Engineer: This site on an actinomycete cupin mixes exposed valines with charged glutamates and arginines. How does a nanobody cover the greasy patches without stranding the charges?

The target: MPIHSKSFEEPDERRSPEKTTVDVVKLPGASVARITFQPGWRWSECIRPVVGGESCQVRHVGTLISGEMEVVHDDGAKAHVTRGIAYVIEPGHDAWVVGDEPVVGLEFESQAAETYAKG

The starting nanobody: QVQLQESGGGLVQAGGSLKLSCTASGLTSDIYRMGWFRQIARKKREFVASIYLDDGKTNYLDSVKGRFIISRDDAKNTLYLQMNSLKPEDTAVYYCAAASSKGFLGSFGFFDYWGQGTQVTVSS

The two are predicted to dock like this:
Amino acid sequence: MPIHSKSFEEPDERRSPEKTTVDVVKLPGASVARITFQPGWRWSECIRPVVGGESCQVRHVGTLISGEMEVVHDDGAKAHVTRGIAYVIEPGHDAWVVGDEPVVGLEFESQAAETYAKG
Amino acid sequence: QVQLQESGGGLVQAGGSLKLSCTASGLTSDIYRMGWFRQIARKKREFVASIYLDDGKTNYLDSVKGRFIISRDDAKNTLYLQMNSLKPEDTAVYYCAAASSKGFLGSFGFFDYWGQGTQVTVSS
């Protein structure tokens, strides 16, 4: 069957650190995470206690469905990310929810993207 | 299967030292990071220290920097935590953990494998 789908309401993996939910759906050749950050969320306060490090060292590729987030890189570069913005955030950053609305976003990991880029 | 077993916990006076060990078996090539966490009574488990297996880069909780030293012996598949200048607030169950690069949650930095824990009690 050439079409595969799965609901984030039945995720393959879920993690819920403080003010956070990460729901992962695994598909053939790809994974998608739905991230949900509540107001008051900051990576250094909510995630750092369970992953460690002085800043987030994960490379993120994603987009926001709702809410607003600020990102600051270790070198001082800053970005504001809102609904409809696609992003790549390189390792070495902190981030936090702005305002009173939760941030909901999607983040992607795909083997197909690497294959097509080589082709 | 990855299995982690802590040892070296115990009772120590404030200002004293302990060295924790974590013997690992079944480590696979996708394990890229190991670390120590602790759970203080009535608090959430918190990160203490980690080490990356490829380049040896270490990270520490701010309150333990300069007092705790994480290290490993690759030949023995053993992770260590040297804890110096211990304070009563360091009293906790200490857990060894390992992170896999396999799976999307590992790319978020979460640790996948955990030991059973070893009790450290620091008396005043």

Analyst: Initially, its framework meets the target's loop around V50, while CDR3 lies across the strands. Numbering is sequential along each chain, not an antibody scheme. Every structure and effect here is computed, not measured.

Engineer: Judge K102G with G109Y: does binding drop?

Analyst: Yes, predicted binding drops. In CDR3, K102 has no steady contact and G109 grazes target V51 and V58. The mutant has no reliable pose; tyrosine may crowd that spot. The starting design remains the parent, our best so far.

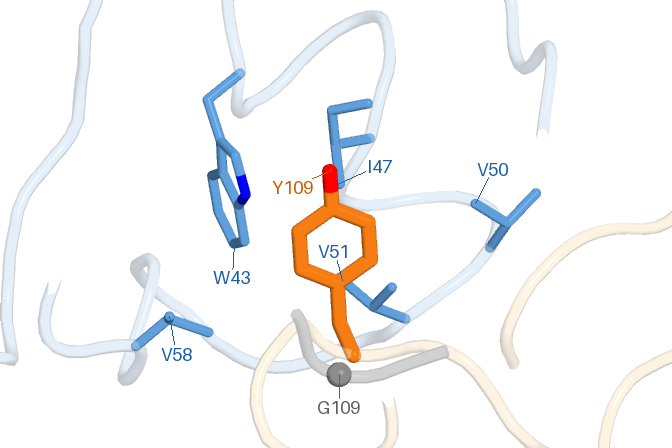
G109Y overlaid on the parent's pose near target V51 and V58, with old side chains gray, new ones orange and target residues blue. These views use one predicted model apiece and draw its polar contacts as dashes; the text follows the consensus of the predictions, so the two can differ.

Engineer: Explain what G103H with F108R does.

Analyst: It greatly enhances predicted binding. Binder G103 only brushes target E109, whereas histidine packs against target E13 and hydrogen-bonds to R15. Binder F108 lies against target A33, I35, H60 and E107; arginine instead forms a salt bridge with E109. Polar partners plausibly suit these charges, though the pose also shifts and neither edit is isolated. This becomes the parent.

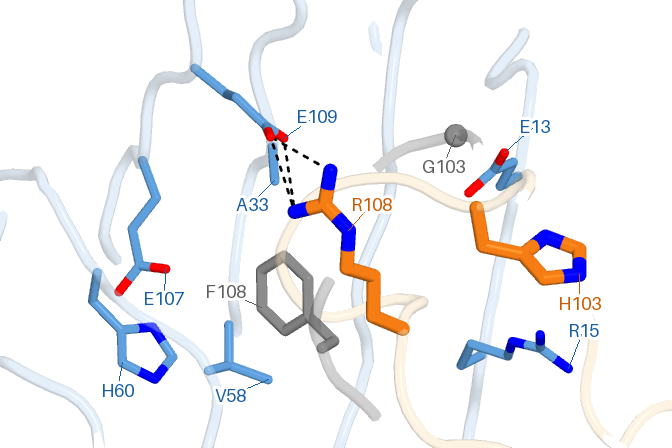
F108R and G103H with target E13, R15 and E109.

Engineer: Would you expect D30S with S107L to destabilise the complex?

Analyst: Yes, the predicted complex is much less stable. Position 30, in CDR1, makes no steady contact either way. Leucine trades binder S107's hydrogen bonds to target E13 and R15 for packing on them, V22 and V24. Binder H103 and F104 also lose hydrogen bonds, so this version of the loop may depend on that polar network.

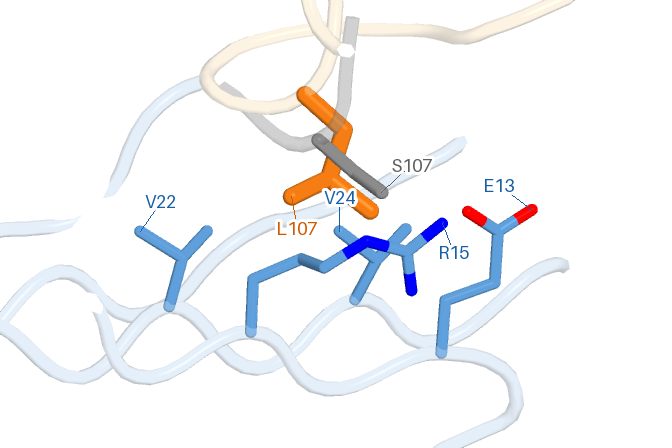
S107L with target E13, R15, V22 and V24.

Engineer: Does G106A, G109N and D112G bind more tightly or loosely than the parent?

Analyst: Far more loosely, by prediction, with no dependable pose. The glycines only skim target V22 and V51, but may permit a tight turn. Binder D112 also gives up the carboxylate that pairs with target R15.

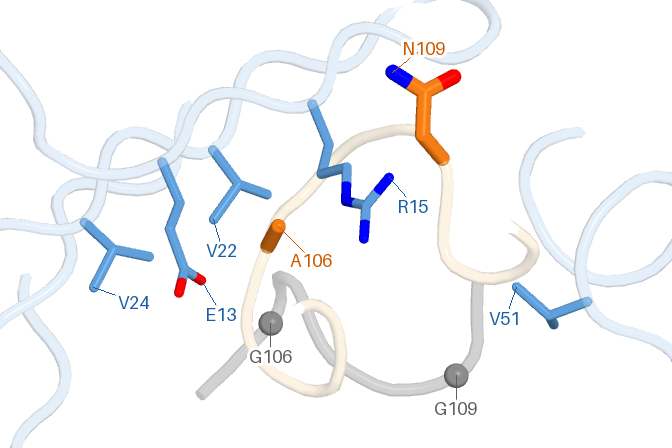
G106A and G109N overlaid on the parent's pose near target V22 and V51.

Engineer: Judge G106P, R108H and G109M: does binding fall?

Analyst: Yes, predicted binding falls sharply, and no pose is trustworthy. The same glycines go, and histidine, shorter and mostly neutral, is a doubtful substitute for binder R108 opposite target E109.

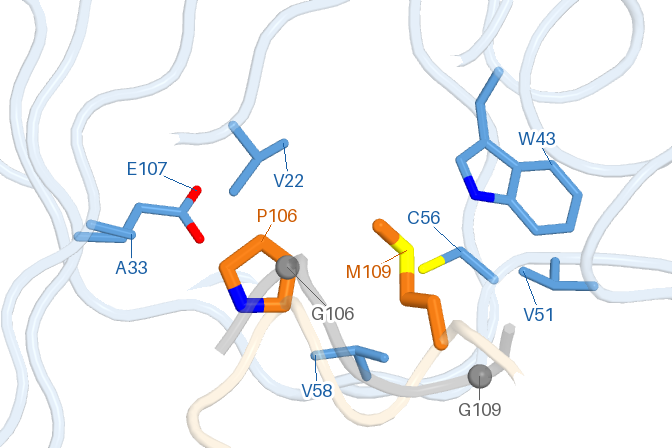
G109M and G106P with target V22, V51 and V58.

Engineer: What do L105P and S107L do?

Analyst: They enhance predicted binding and carry forward. Binder L105 spans target S31 to A33 and E107 to E109; proline touches only E109, while binder F104 gains V24, A33 and E107. L107 again swaps hydrogen bonds for packing on target E13, R15, V22 and V24. Since leucine fared badly alongside D30S, its value seems to depend on context, perhaps on proline reshaping the loop.

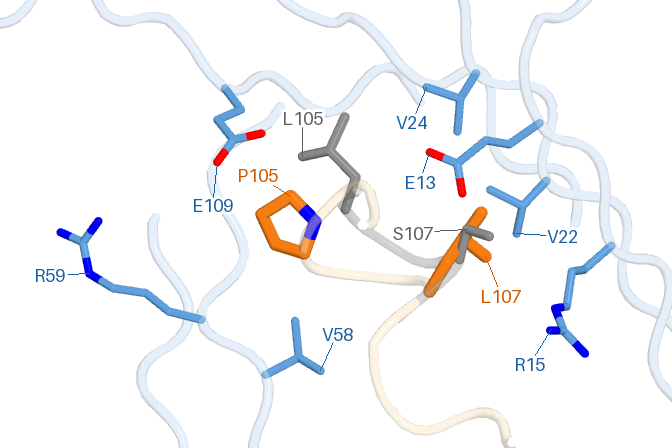
L105P and S107L with target R15, V22, V24 and E109.

Engineer: Would D55S with A99P destabilise the complex?

Analyst: No, predicted stability stays about the same. Neither binder position, in CDR2 and CDR3 respectively, holds a steady contact before or after. Binder F111 settles against target V51 without evident benefit, so the parent stays.

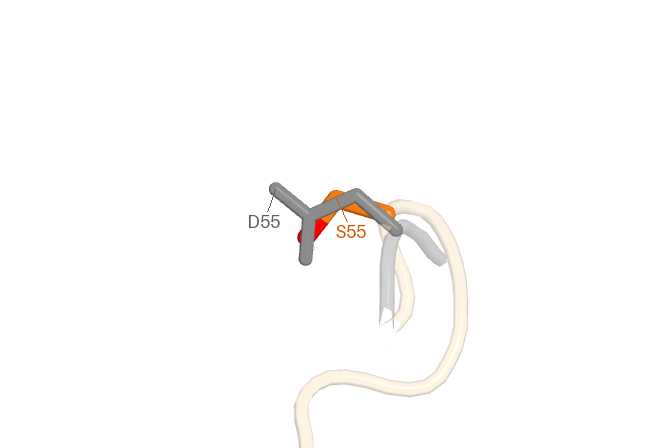
D55S, with no target residue close enough to draw.

Engineer: Is L107F with R108G tighter or looser?

Analyst: Much looser in the prediction, with no credible pose. Glycine removes the salt bridge to target E109, and phenylalanine may be too bulky for leucine's place beside target V22 and V24.

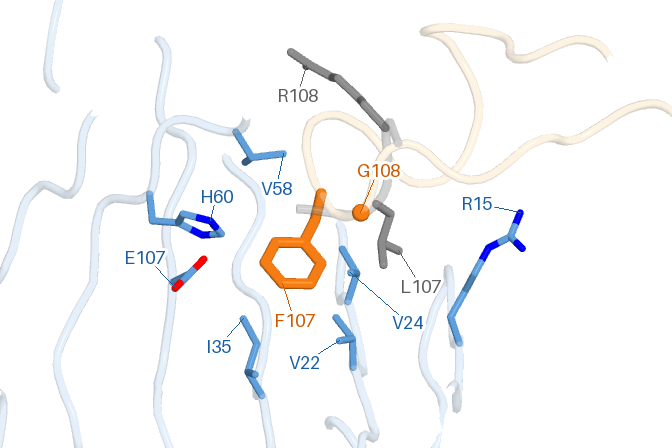
L107F and R108G overlaid on the parent's pose near target V22, V24 and E107.

Engineer: Judge S29P, A99P and S100D: does binding drop?

Analyst: Yes, predicted binding declines. None of these binder positions steadily touches the target, old or new, and binder F111 again gains target V51. The contacts don't explain the loss.

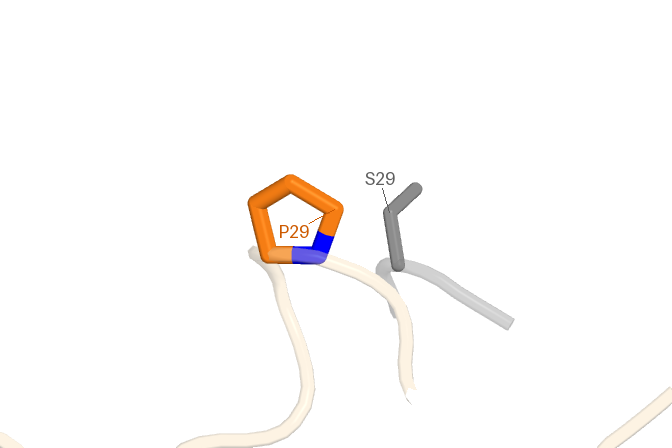
S29P, with no target residue close enough to draw.

Engineer: Explain the effect of F104L, G109K and F110N.

Analyst: They severely impair predicted binding and leave the pose uncertain. In the parent, F104 covers the target's strands around V24 and A33, F110 covers target R15, P17, I47, V50 and V51, and G109 grazes V51. Losing both rings probably strips away much of the hydrophobic contact.

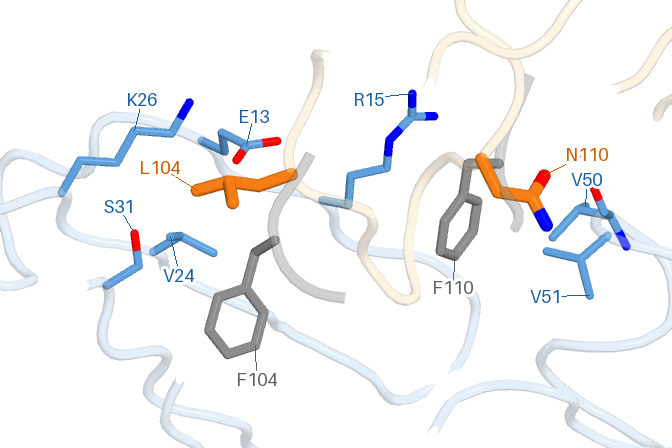
F104L and F110N overlaid on the parent's pose near target V24, V50 and V51.

Engineer: Would you expect H103Y with F110P to destabilise the complex?

Analyst: Yes, the prediction is far weaker, without a convincing pose. Tyrosine may not reproduce binder H103's hydrogen bond to target E13, and proline can hardly cover the patch around target V50 as phenylalanine does.

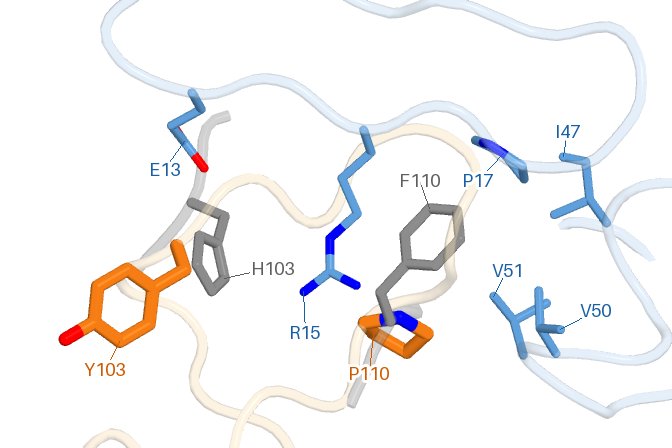
F110P and H103Y overlaid on the parent's pose near target E13, P17 and V50.

Engineer: Tighter or looser with F104L, P105I and F111M?

Analyst: Far looser, as modelled. Binder L104 reaches only target V24 and K26, losing the backbone hydrogen bond to E13. I105 spreads beyond target E109 onto the strands the ring vacates, and M111 turns a glancing contact into a backbone hydrogen bond with target V50. These gains apparently cannot replace the parent's arrangement.

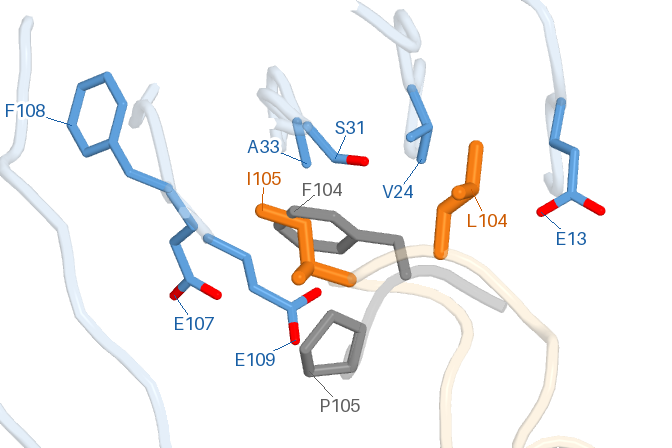
F104L and P105I with target V24, A33 and E109.

Engineer: Judge R33N, L107D and G109T: does binding suffer?

Analyst: Yes, predicted binding plunges, and no pose is reliable. R33, in CDR1, hydrogen-bonds to target V51's backbone, which asparagine may not reach. Aspartate puts charge where leucine meets target valines and E13, and threonine adds bulk beside V51.

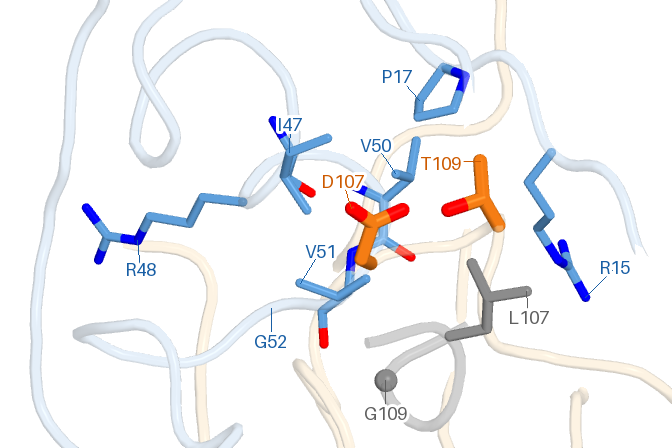
L107D and G109T overlaid on the parent's pose near target R15, V50 and V51.

Engineer: What do F104Y, P105L and F111Y do?

Analyst: They strongly impair predicted binding. Binder Y104 touches only target K26 and S31, L105 takes over the strand surface, and Y111 packs on target V51. Binder R33, F47 and N59 lose contacts with the target's V51 to G53 stretch. As before, a larger residue at 105 may compete with 104 for space.

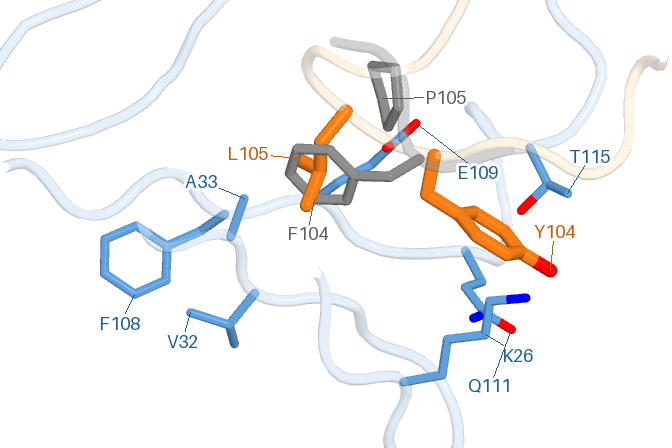
F104Y and P105L with target K26, A33 and E109.

Engineer: Would P105R with G109D destabilise the complex?

Analyst: Yes, it is predicted to be less stable. Binder R105 keeps proline's packing on target E109 and adds a backbone hydrogen bond, but no salt bridge. Binder D109 presses on target V51, which glycine only brushes; a carboxylate against valine is plausibly costly.

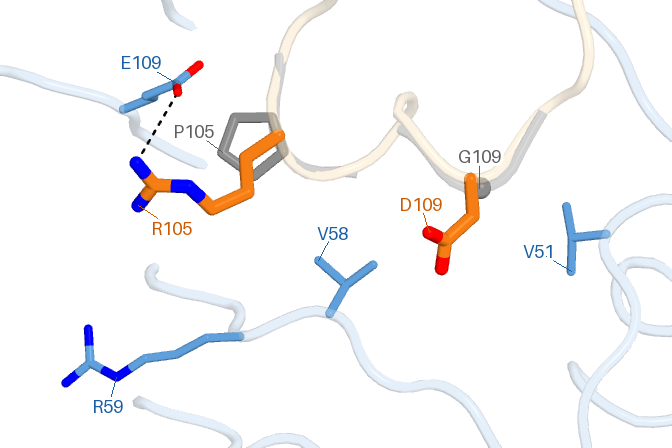
P105R and G109D with target V51 and E109.

Engineer: Is D30S, A99P and S100D tighter or looser?

Analyst: Tighter, by prediction, and it becomes the parent. None contacts the target steadily, before or after. Binder F111 gains target V51, but does so in the other A99P mutants too, so contacts don't explain this. The weaker S29P mutant shares both CDR3 edits, pointing to an indirect difference arising in CDR1.

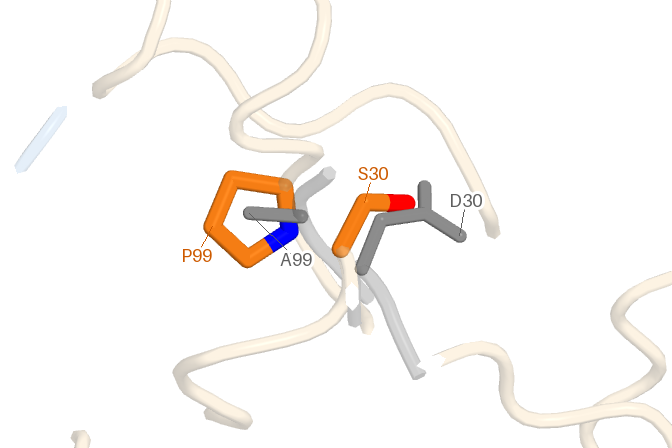
D30S and A99P, with no target residue close enough to draw.

Engineer: Judge L107Y, R108D and F111L: does binding drop?

Analyst: Yes, predicted binding drops steeply, with no settled pose. Aspartate likely repels target E109, arginine's partner. Tyrosine may crowd leucine's place by target V22, and binder position 111 loses the ring resting on target V51.

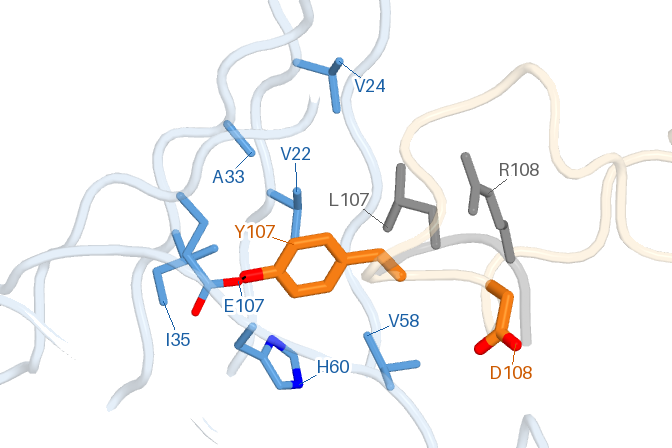
L107Y and R108D overlaid on the parent's pose near target V22, H60 and E107.

Engineer: Which design is best overall?

Analyst: The one carrying D30S, A99P, S100D, G103H, L105P, S107L and F108R. Its modelled interface is confident, and predicted binding far exceeds the start's.

Its sequence: QVQLQESGGGLVQAGGSLKLSCTASGLTSSIYRMGWFRQIARKKREFVASIYLDDGKTNYLDSVKGRFIISRDDAKNTLYLQMNSLKPEDTAVYYCAAPDSKHFPGLRGFFDYWGQGTQVTVSS

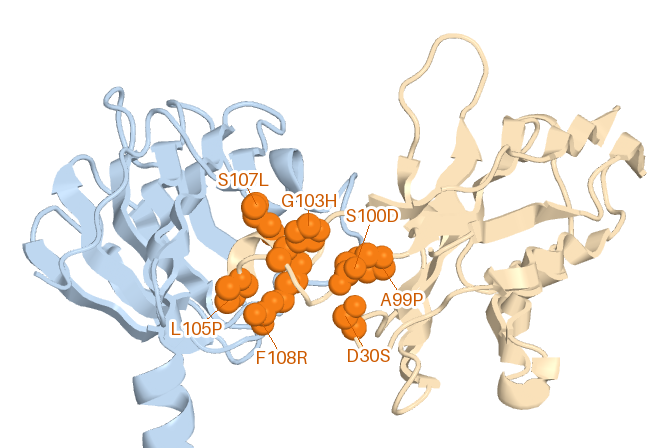
The final complex, target pale blue and binder pale orange, with changed side chains as orange spheres.

Engineer: What does this target want from a binder?

Analyst: The predictions favor phenylalanine at binder 104 on the strands and at 110 by the target's valine loop, with leucine at 107 accompanied by proline at 105. Around these, they favor polar partners: binder H103 for target E13, R108 for E109, and D112 for R15. Binder R33, F37, F47 and F111 hold the target's loop around V50 and V51.

They disfavor replacing the CDR3 phenylalanines, removing the positive charge at 108, putting rings or acid at 107, and giving glycines 106 or 109 a side chain. Those edits always come with others, so each lesson is an inference.